A binder to the EIIA type-2 domain of the Mycoplasma pneumoniae PTS system fructose-specific EIIABC component faced a mixed surface. It had to cover exposed leucines and isoleucines on helices and loops while satisfying the amides and charges beside them.

Target sequence: PLLSAELFFNWTAKDFKDKTSFLKQACRVLQDKNCIKEEQIALTALKEREAQITTGIMSKLALPHMQSATVLKPFVAVFKVNNVDWQSLDNQPVKLIFLIGVPKDQGNLHLEFISQFSKLMLQDEFANKVPNIRSFNGLINLIDSF

Starting antibody Fv: VH: QVQLQESGPGLVKPSETLSLTCTVSGFSLSSYAVHWVRQAPGKGLEWLGVITYNGQTLYNTPFTSRLTISVDTSKNQFSLKLSSVTAADTAVYYCAREYKLAIDHWGQGTLVTVSS VL: EIVLTQSPDFQSVTPKEKVTITCRASQSAGIIIHWYQQKPDQSPKLLIKHDSKLASGIPSRFSGSGSGTDFTLTINSLEAEDAATYYCQQDLFTQGTFGQGTKLEIK

The two are predicted to dock like this:
């Protein structure tokens, strides 16, 4: 899987005014980690995807994603946050964000990866526990128990 | 009890606008999305689009130029307008509630006939 | 654009038999599938959500499976009341469109 401890961020101490302020800071960090070439291109791509319909589809989770030439290699970055308004379908703020980036030429890869995670997240027992994980190892242990 | 009820005229003339209302009860609109789906007589289900509590919409591609879905949360109502109708738009129209991606409750449907 | 094709379009079936209905996506796109049952002159009803999870109140003889492009609805021991039309619906990162339907009739 594309999950790694290097791309797990505990940002519960940060205060984000809105989805855009979160995405700006996430893109800056992802550029610093060499996941993307240019943070402004990534920010634009993510905002354009969110403008279609929210990626906050369930249970305090959001799945912002992009396919962009600015993405160097496919990645999943996990951000633990303190209740960011994602305009989620269930009208709940999010506590955990899976930000997914895929290079332009890998058409189906990110969707298949997200589908696997989304099916797991749709299980009630998993969905109730995952927003409260505190570490990468905690996330992996929870995933492995399903 | 979760309920959705479609209402509107059963007969619409060609080239006019089909206009329907979905009145909901038994759940808060602020936590759910609503779909519109239609079914021509003897045919299968055709997805028209979805709207979220805060007005975000996604329409089935063939309908993007003719379809408008809207919400009035203060009235517990969703609306559908389909412009420039033809006989091909004759169908039973359903509104339906989405929860966690799946449509878990359907209205009873209302038949709209497009005829001169 | 992803098109869902169901197979068969129609099947005449005997009570107590196992029935399998397929839903195939035109390309692999990371979709999630829901299944609906529609009896004559009724609204559709959710049977299976998220590929394989039984909806509330649905008998355990129904099951769903599959991933990628190939999804299956199975009725393990058909009851007469299961005569209906069945639809798959795609979701997640695609439009919420339906397959063309599979009609089951009892012999």

All structures and binding changes were computed, and none was checked by measurement. Numbering is sequential along each chain. Each step began from the parent sequence, the best design so far.

## Step 1: CDR-H1

With heavy-chain S30Y in place, the binder was predicted to bind about as well as before. Tyrosine packed against target N91 where serine had made a backbone hydrogen bond, apparently an even trade. Serine stayed.

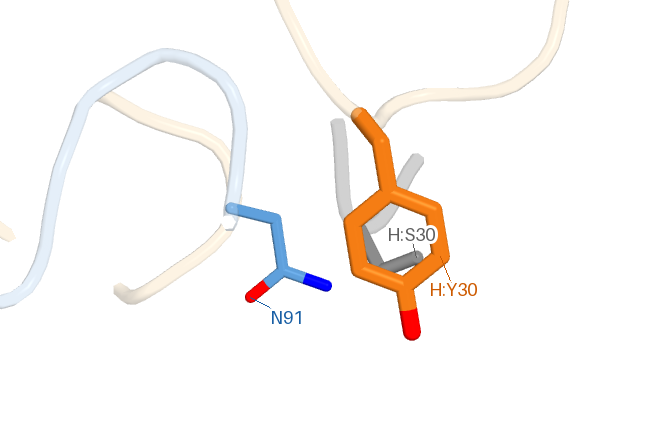
Heavy-chain S30Y beside target N91, with the old side chain gray, the new orange and the target blue. These views use one predicted model apiece and draw its polar contacts as dashes; only those that persist from model to model count as bonds in the text.

## Step 2: CDR-L1 and CDR-L3

The computed verdict on light-chain A29V+G30N+F93L was neutral, and the parent sequence stood. V29 leaned on target N108, L111 and E112, and N30 hydrogen-bonded to target S115 and K119. L93 lost target H65 but reached R49 and I57. The added contacts brought no evident benefit.

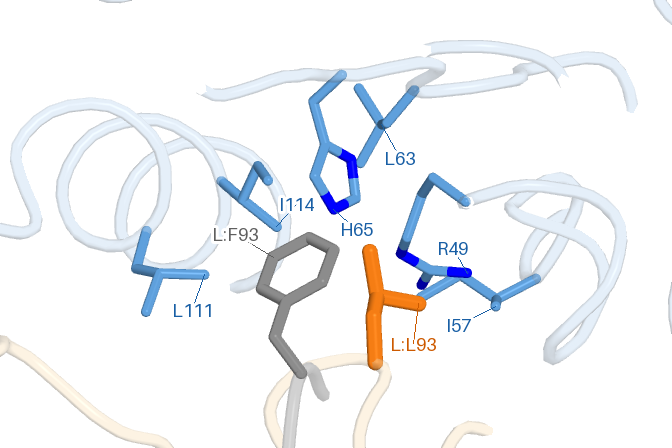
Light-chain F93L among target R49, I57, L63, H65 and I114.

## Step 3: CDR-H2 and CDR-L3

Heavy-chain N54Q+Q56P with light-chain L92F probably impaired binding, by prediction, and was dropped. Proline could not keep glutamine's hydrogen bond to the target T54 backbone, and F92 left target S115 and S118 for I57. The pose shifted, and no single swap could be blamed.

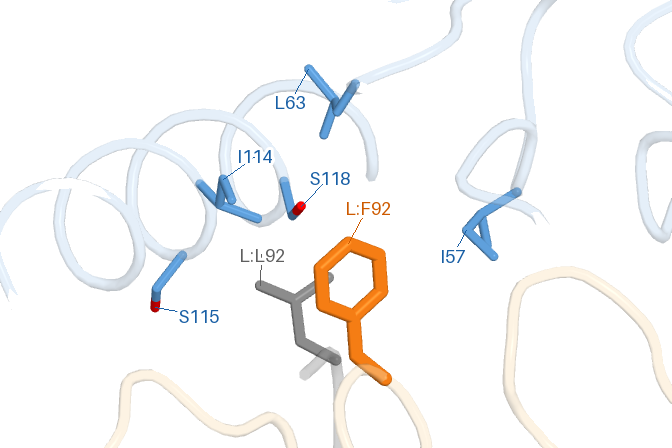
Light-chain L92F with target I57, I114, S115 and S118.

## Step 4: CDR-H1, CDR-H2 and CDR-L1

For the binder carrying heavy-chain Y32V+Q56I and light-chain I31H, predicted association was strongly disfavored, and the swaps were discarded. Isoleucine lacked the amide that had bonded to target T54, but the modelled complex was too uncertain to establish a cause.

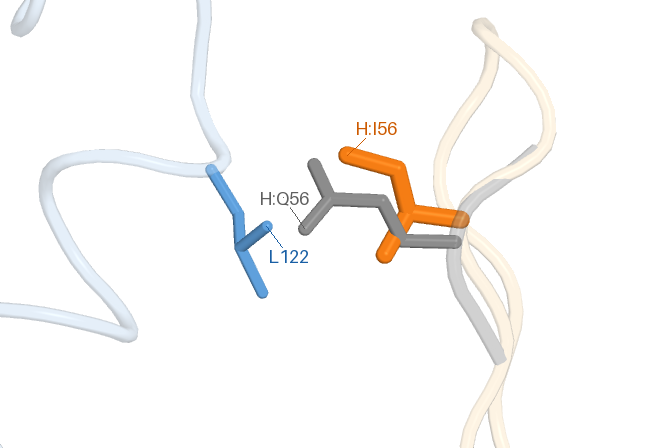
Heavy-chain Q56I and target L122, with the old binder overlaid on the new pose.

## Step 5: CDR-H2 and CDR-L1

Prediction placed heavy-chain T52M with light-chain S28Y+G30F far below the parent sequence. T52 had rested against target I53 and L89, and S28 had hydrogen-bonded to target N108 and E112. Three larger side chains may have crowded the interface, though no reliable pose emerged to show it.

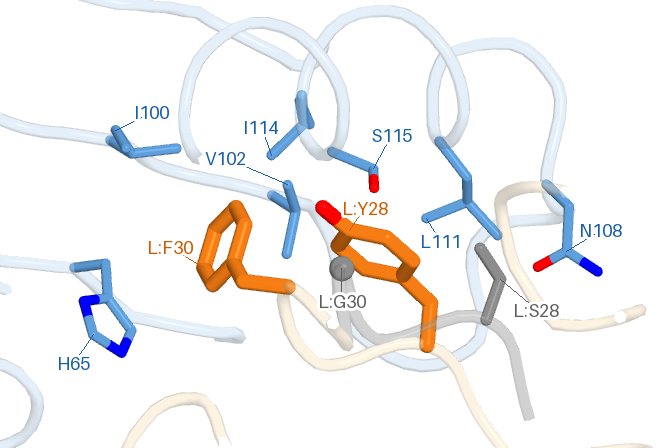
Light-chain S28Y+G30F near target N108, L111 and S115, with the old binder overlaid on the new pose.

## Step 6: CDR-H3

Predicted binding after heavy-chain K100R was far better, and the swap entered the parent sequence. Arginine kept lysine's salt bridge to target D124 and its packing against L122, while adding contact with target M58 and a hydrogen bond to the L122 backbone. Its broad guanidinium group, rich in donors, likely served the carboxylate and the backbone at once.

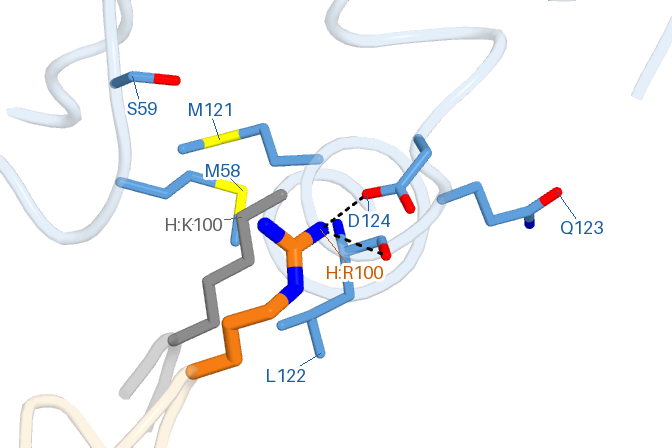
Heavy-chain K100R with target M58, L122 and D124.

## Step 7: CDR-H1 and CDR-L1

With heavy-chain S30T and light-chain G30N+I31L in place, modelled binding improved slightly, and all three were kept. T30 preserved the backbone bond to target N91, N30 gained one to target S115, and L31 remained peripheral. Nearby light-chain I32 settled against target S118 and L122, suggesting a closer fit along that helix.

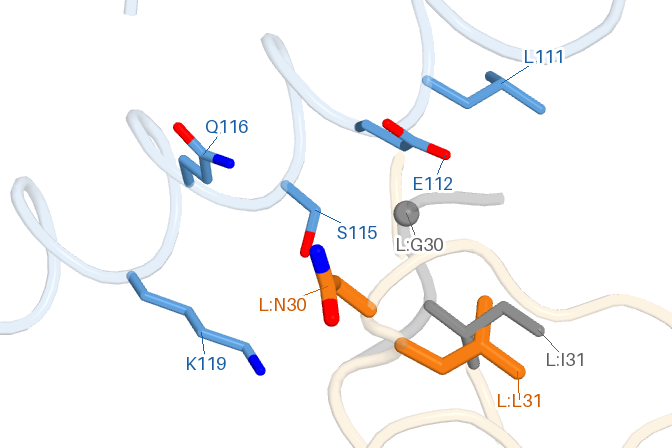
Light-chain G30N+I31L beside target S115 and K119.

## Step 8: CDR-L3

Light-chain F93L alone was computed to be inconsequential and was not adopted. Leucine held target I57 and I114 but gave up T55 and L63. This patch apparently accepted an aliphatic side chain as readily as a ring.

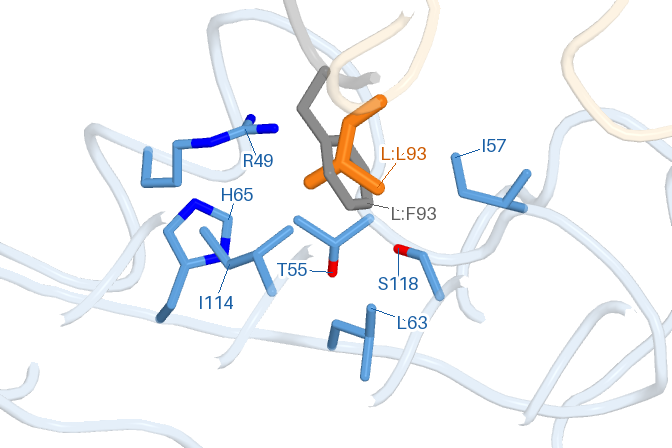
Light-chain F93L facing target T55, I57, L63 and I114.

## Step 9: CDR-H1, CDR-H2 and CDR-L2

Heavy-chain T30H+Y53H with light-chain H50Y was expected to impair binding greatly and was dropped. The histidines engaged target D90 and L89, abandoning the hydrogen bonds to N91 and the packing against Q87. Y50 still touched target L122, so the disrupted grip on N91 seemed the likelier cause.

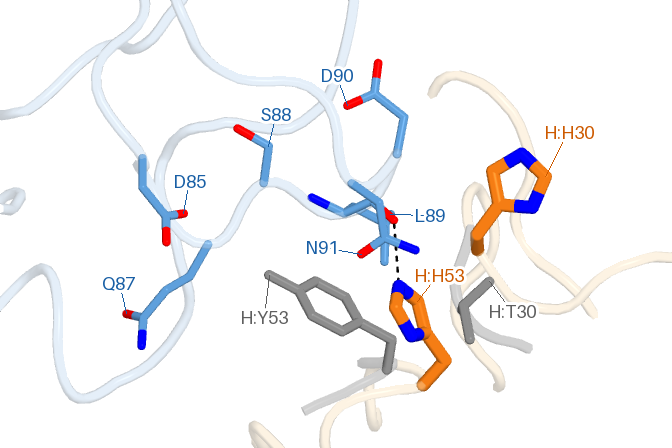
Heavy-chain T30H+Y53H by target Q87, L89, D90 and N91.

## Step 10: CDR-H1 and CDR-H2

For the binder carrying heavy-chain T30N+Y53T+Q56Y, computed association fell far short of the parent sequence. Hydrogen bonds to target N91 and T54 survived, but T53 lost the ring's packing against target Q87 and N91. Y56 spread onto target Q87 and L89, and the binder shifted. Keeping those bonds was evidently not enough.

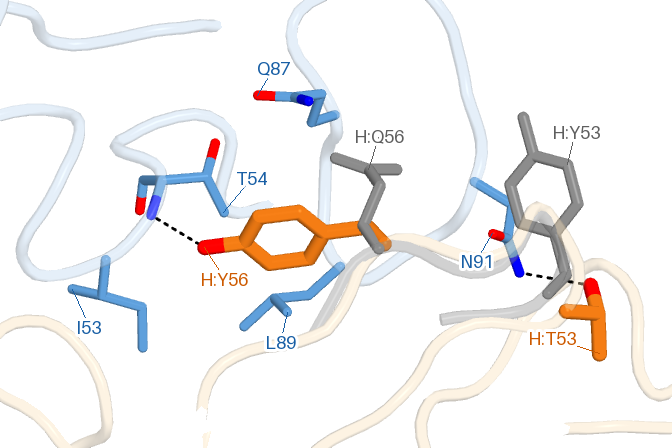
Heavy-chain Y53T+Q56Y with target T54, Q87, L89 and N91, the old binder overlaid on the new pose.

## Step 11: CDR-H1 and CDR-L3

Prediction put heavy-chain S31N+V34G with light-chain F93L+Q95L level with the parent sequence, which stood. L93 kept phenylalanine's packing partners and added a backbone bond to target R49, while the other swapped residues made little or no contact. Heavy-chain R100 and L101 lost their packing against target L122, perhaps offsetting any gain.

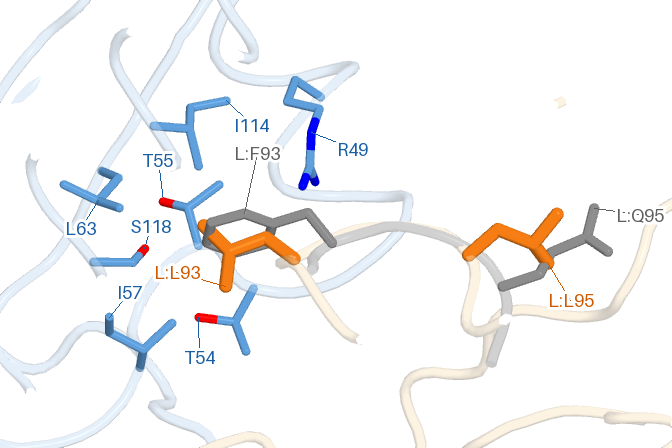
Light-chain F93L+Q95L with target R49, T55, I57 and I114.

## Step 12: CDR-H3 and CDR-L3

Modelled binding after heavy-chain I103F with light-chain F93L+Q95L was slightly better, and the set was carried forward. L93 again bonded to target R49 through its backbone, while F103 and L95 had no stable target contact. The light-chain pair had just appeared in a neutral set, so F103 may have helped indirectly, but the contacts did not explain the gain.

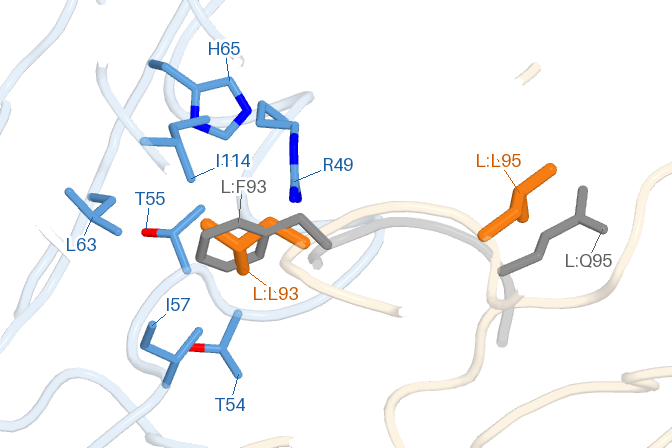
Light-chain F93L+Q95L near target R49, I57, L63 and H65.

## Step 13: CDR-H1 and CDR-L3

With heavy-chain S31R+V34G and light-chain G96S in place, predicted binding hardly moved, and none was kept. R31 reached target Q92 and the D90 backbone, while G34 and S96 stayed off the target. Light-chain I32 slipped from target S118 and L122, possibly cancelling the new contacts.

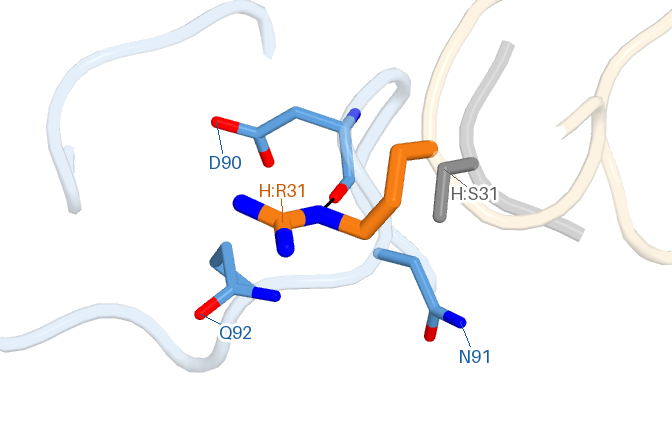
Heavy-chain S31R beside target D90, N91 and Q92.

## Step 14: CDR-H1, CDR-H2 and CDR-L1

The computed verdict on heavy-chain S31K+Y53Q with light-chain Q27S was strongly detrimental, and the set was rejected. K31 stayed marginal, Q53 only grazed the loop that tyrosine had held at target Q87 and N91, and S27 lost a hydrogen bond to target N108. Both chains thus gave up contacts, which plausibly explained the drop.

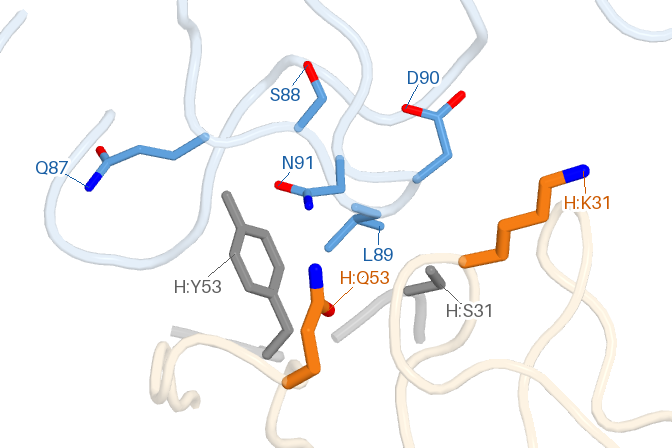
Heavy-chain S31K+Y53Q with target Q87, L89, D90 and N91.

## Step 15: CDR-H2 and CDR-L3

Heavy-chain N54S with light-chain D91N+T94G+G96S was predicted to improve binding, and all four joined the parent sequence. S54 only brushed target Q87, G94 came lightly against target I53, and the other two made no lasting contact. Direct contacts did not account for the result, although removing a charge or changing the flexibility of CDR-L3 might have.

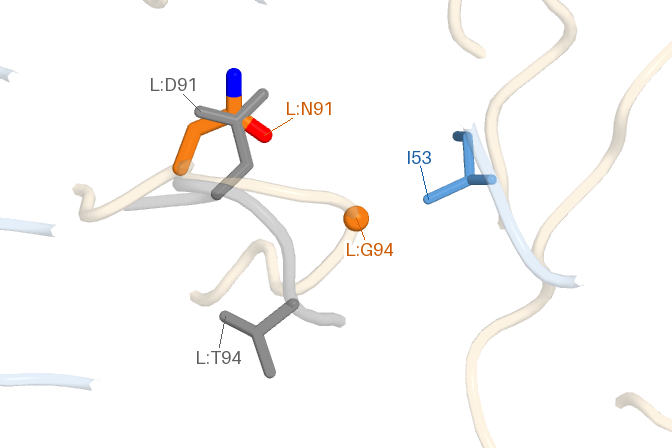
Light-chain D91N+T94G with target I53.

## Step 16: CDR-H1, CDR-H3 and CDR-L1

For the binder carrying heavy-chain S31N+L101M and light-chain N30D+L31P, modelled association was on par with the parent sequence, which was retained. D30 formed a salt bridge to target K119, P31 kept its backbone bond there, and M101 traded target I57 for L122. The lysine already had light-chain D51 as a partner, so a second acid perhaps added little.

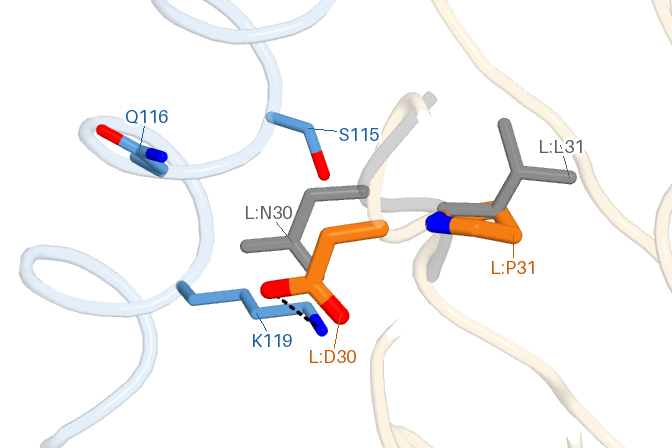
Light-chain N30D+L31P beside target S115, Q116 and K119.

## Step 17: CDR-L1 and CDR-L2

Prediction placed light-chain N30E+H50I+D51E below the parent sequence. Both glutamates formed salt bridges with target K119, and I50 still met target L122. However, heavy-chain L101 lost target I57 and light-chain L92 lost target I114, so fitting the longer acids may have cost hydrophobic packing elsewhere.

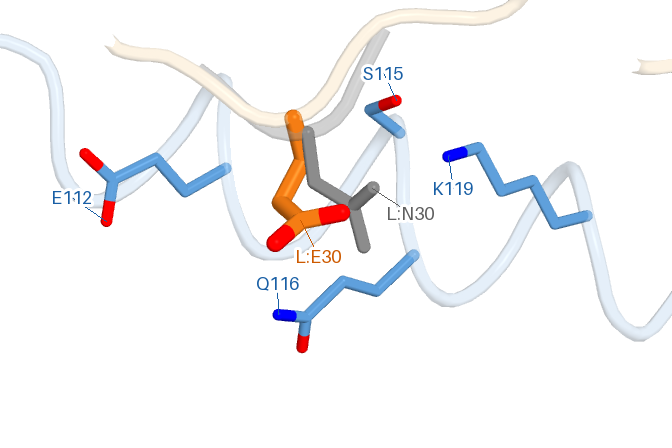
Light-chain N30E with target S115, Q116 and K119.

## What the predictions favored

The best design came from step 15 and was predicted to bind far better than the start. It carried heavy-chain S30T+N54S+K100R+I103F and light-chain G30N+I31L+D91N+F93L+T94G+Q95L+G96S.

Final sequence: VH: QVQLQESGPGLVKPSETLSLTCTVSGFSLTSYAVHWVRQAPGKGLEWLGVITYSGQTLYNTPFTSRLTISVDTSKNQFSLKLSSVTAADTAVYYCAREYRLAFDHWGQGTLVTVSS VL: EIVLTQSPDFQSVTPKEKVTITCRASQSANLIIHWYQQKPDQSPKLLIKHDSKLASGIPSRFSGSGSGTDFTLTINSLEAEDAATYYCQQNLLGLSTFGQGTKLEIK

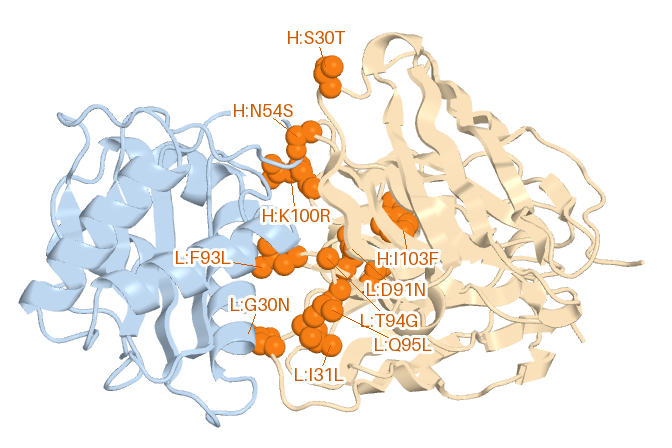
The final complex, with the target pale blue, the binder pale orange and the changed side chains as orange spheres.

The clearest predicted preference was for arginine at heavy-chain 100, facing target L122 and D124, the only gain isolated to one swap. The models also favored heavy-chain Y53, whose ring and hydroxyl suited target Q87 and N91, and heavy-chain Q56, an amide bonding to the target backbone. Every set that replaced either fared worse, though always with other swaps present.

On the light chain, the favored design met target K119 with polar N30 and acidic D51, and covered the surrounding helix with I32, H50 and L92. Light-chain 93 accepted leucine or phenylalanine against target I114, while heavy-chain 30 and 31 tolerated some variety. The predictions argued against enlarging heavy-chain 52 and light-chain 28 and 30 together, and showed no reward for extra acids around target K119.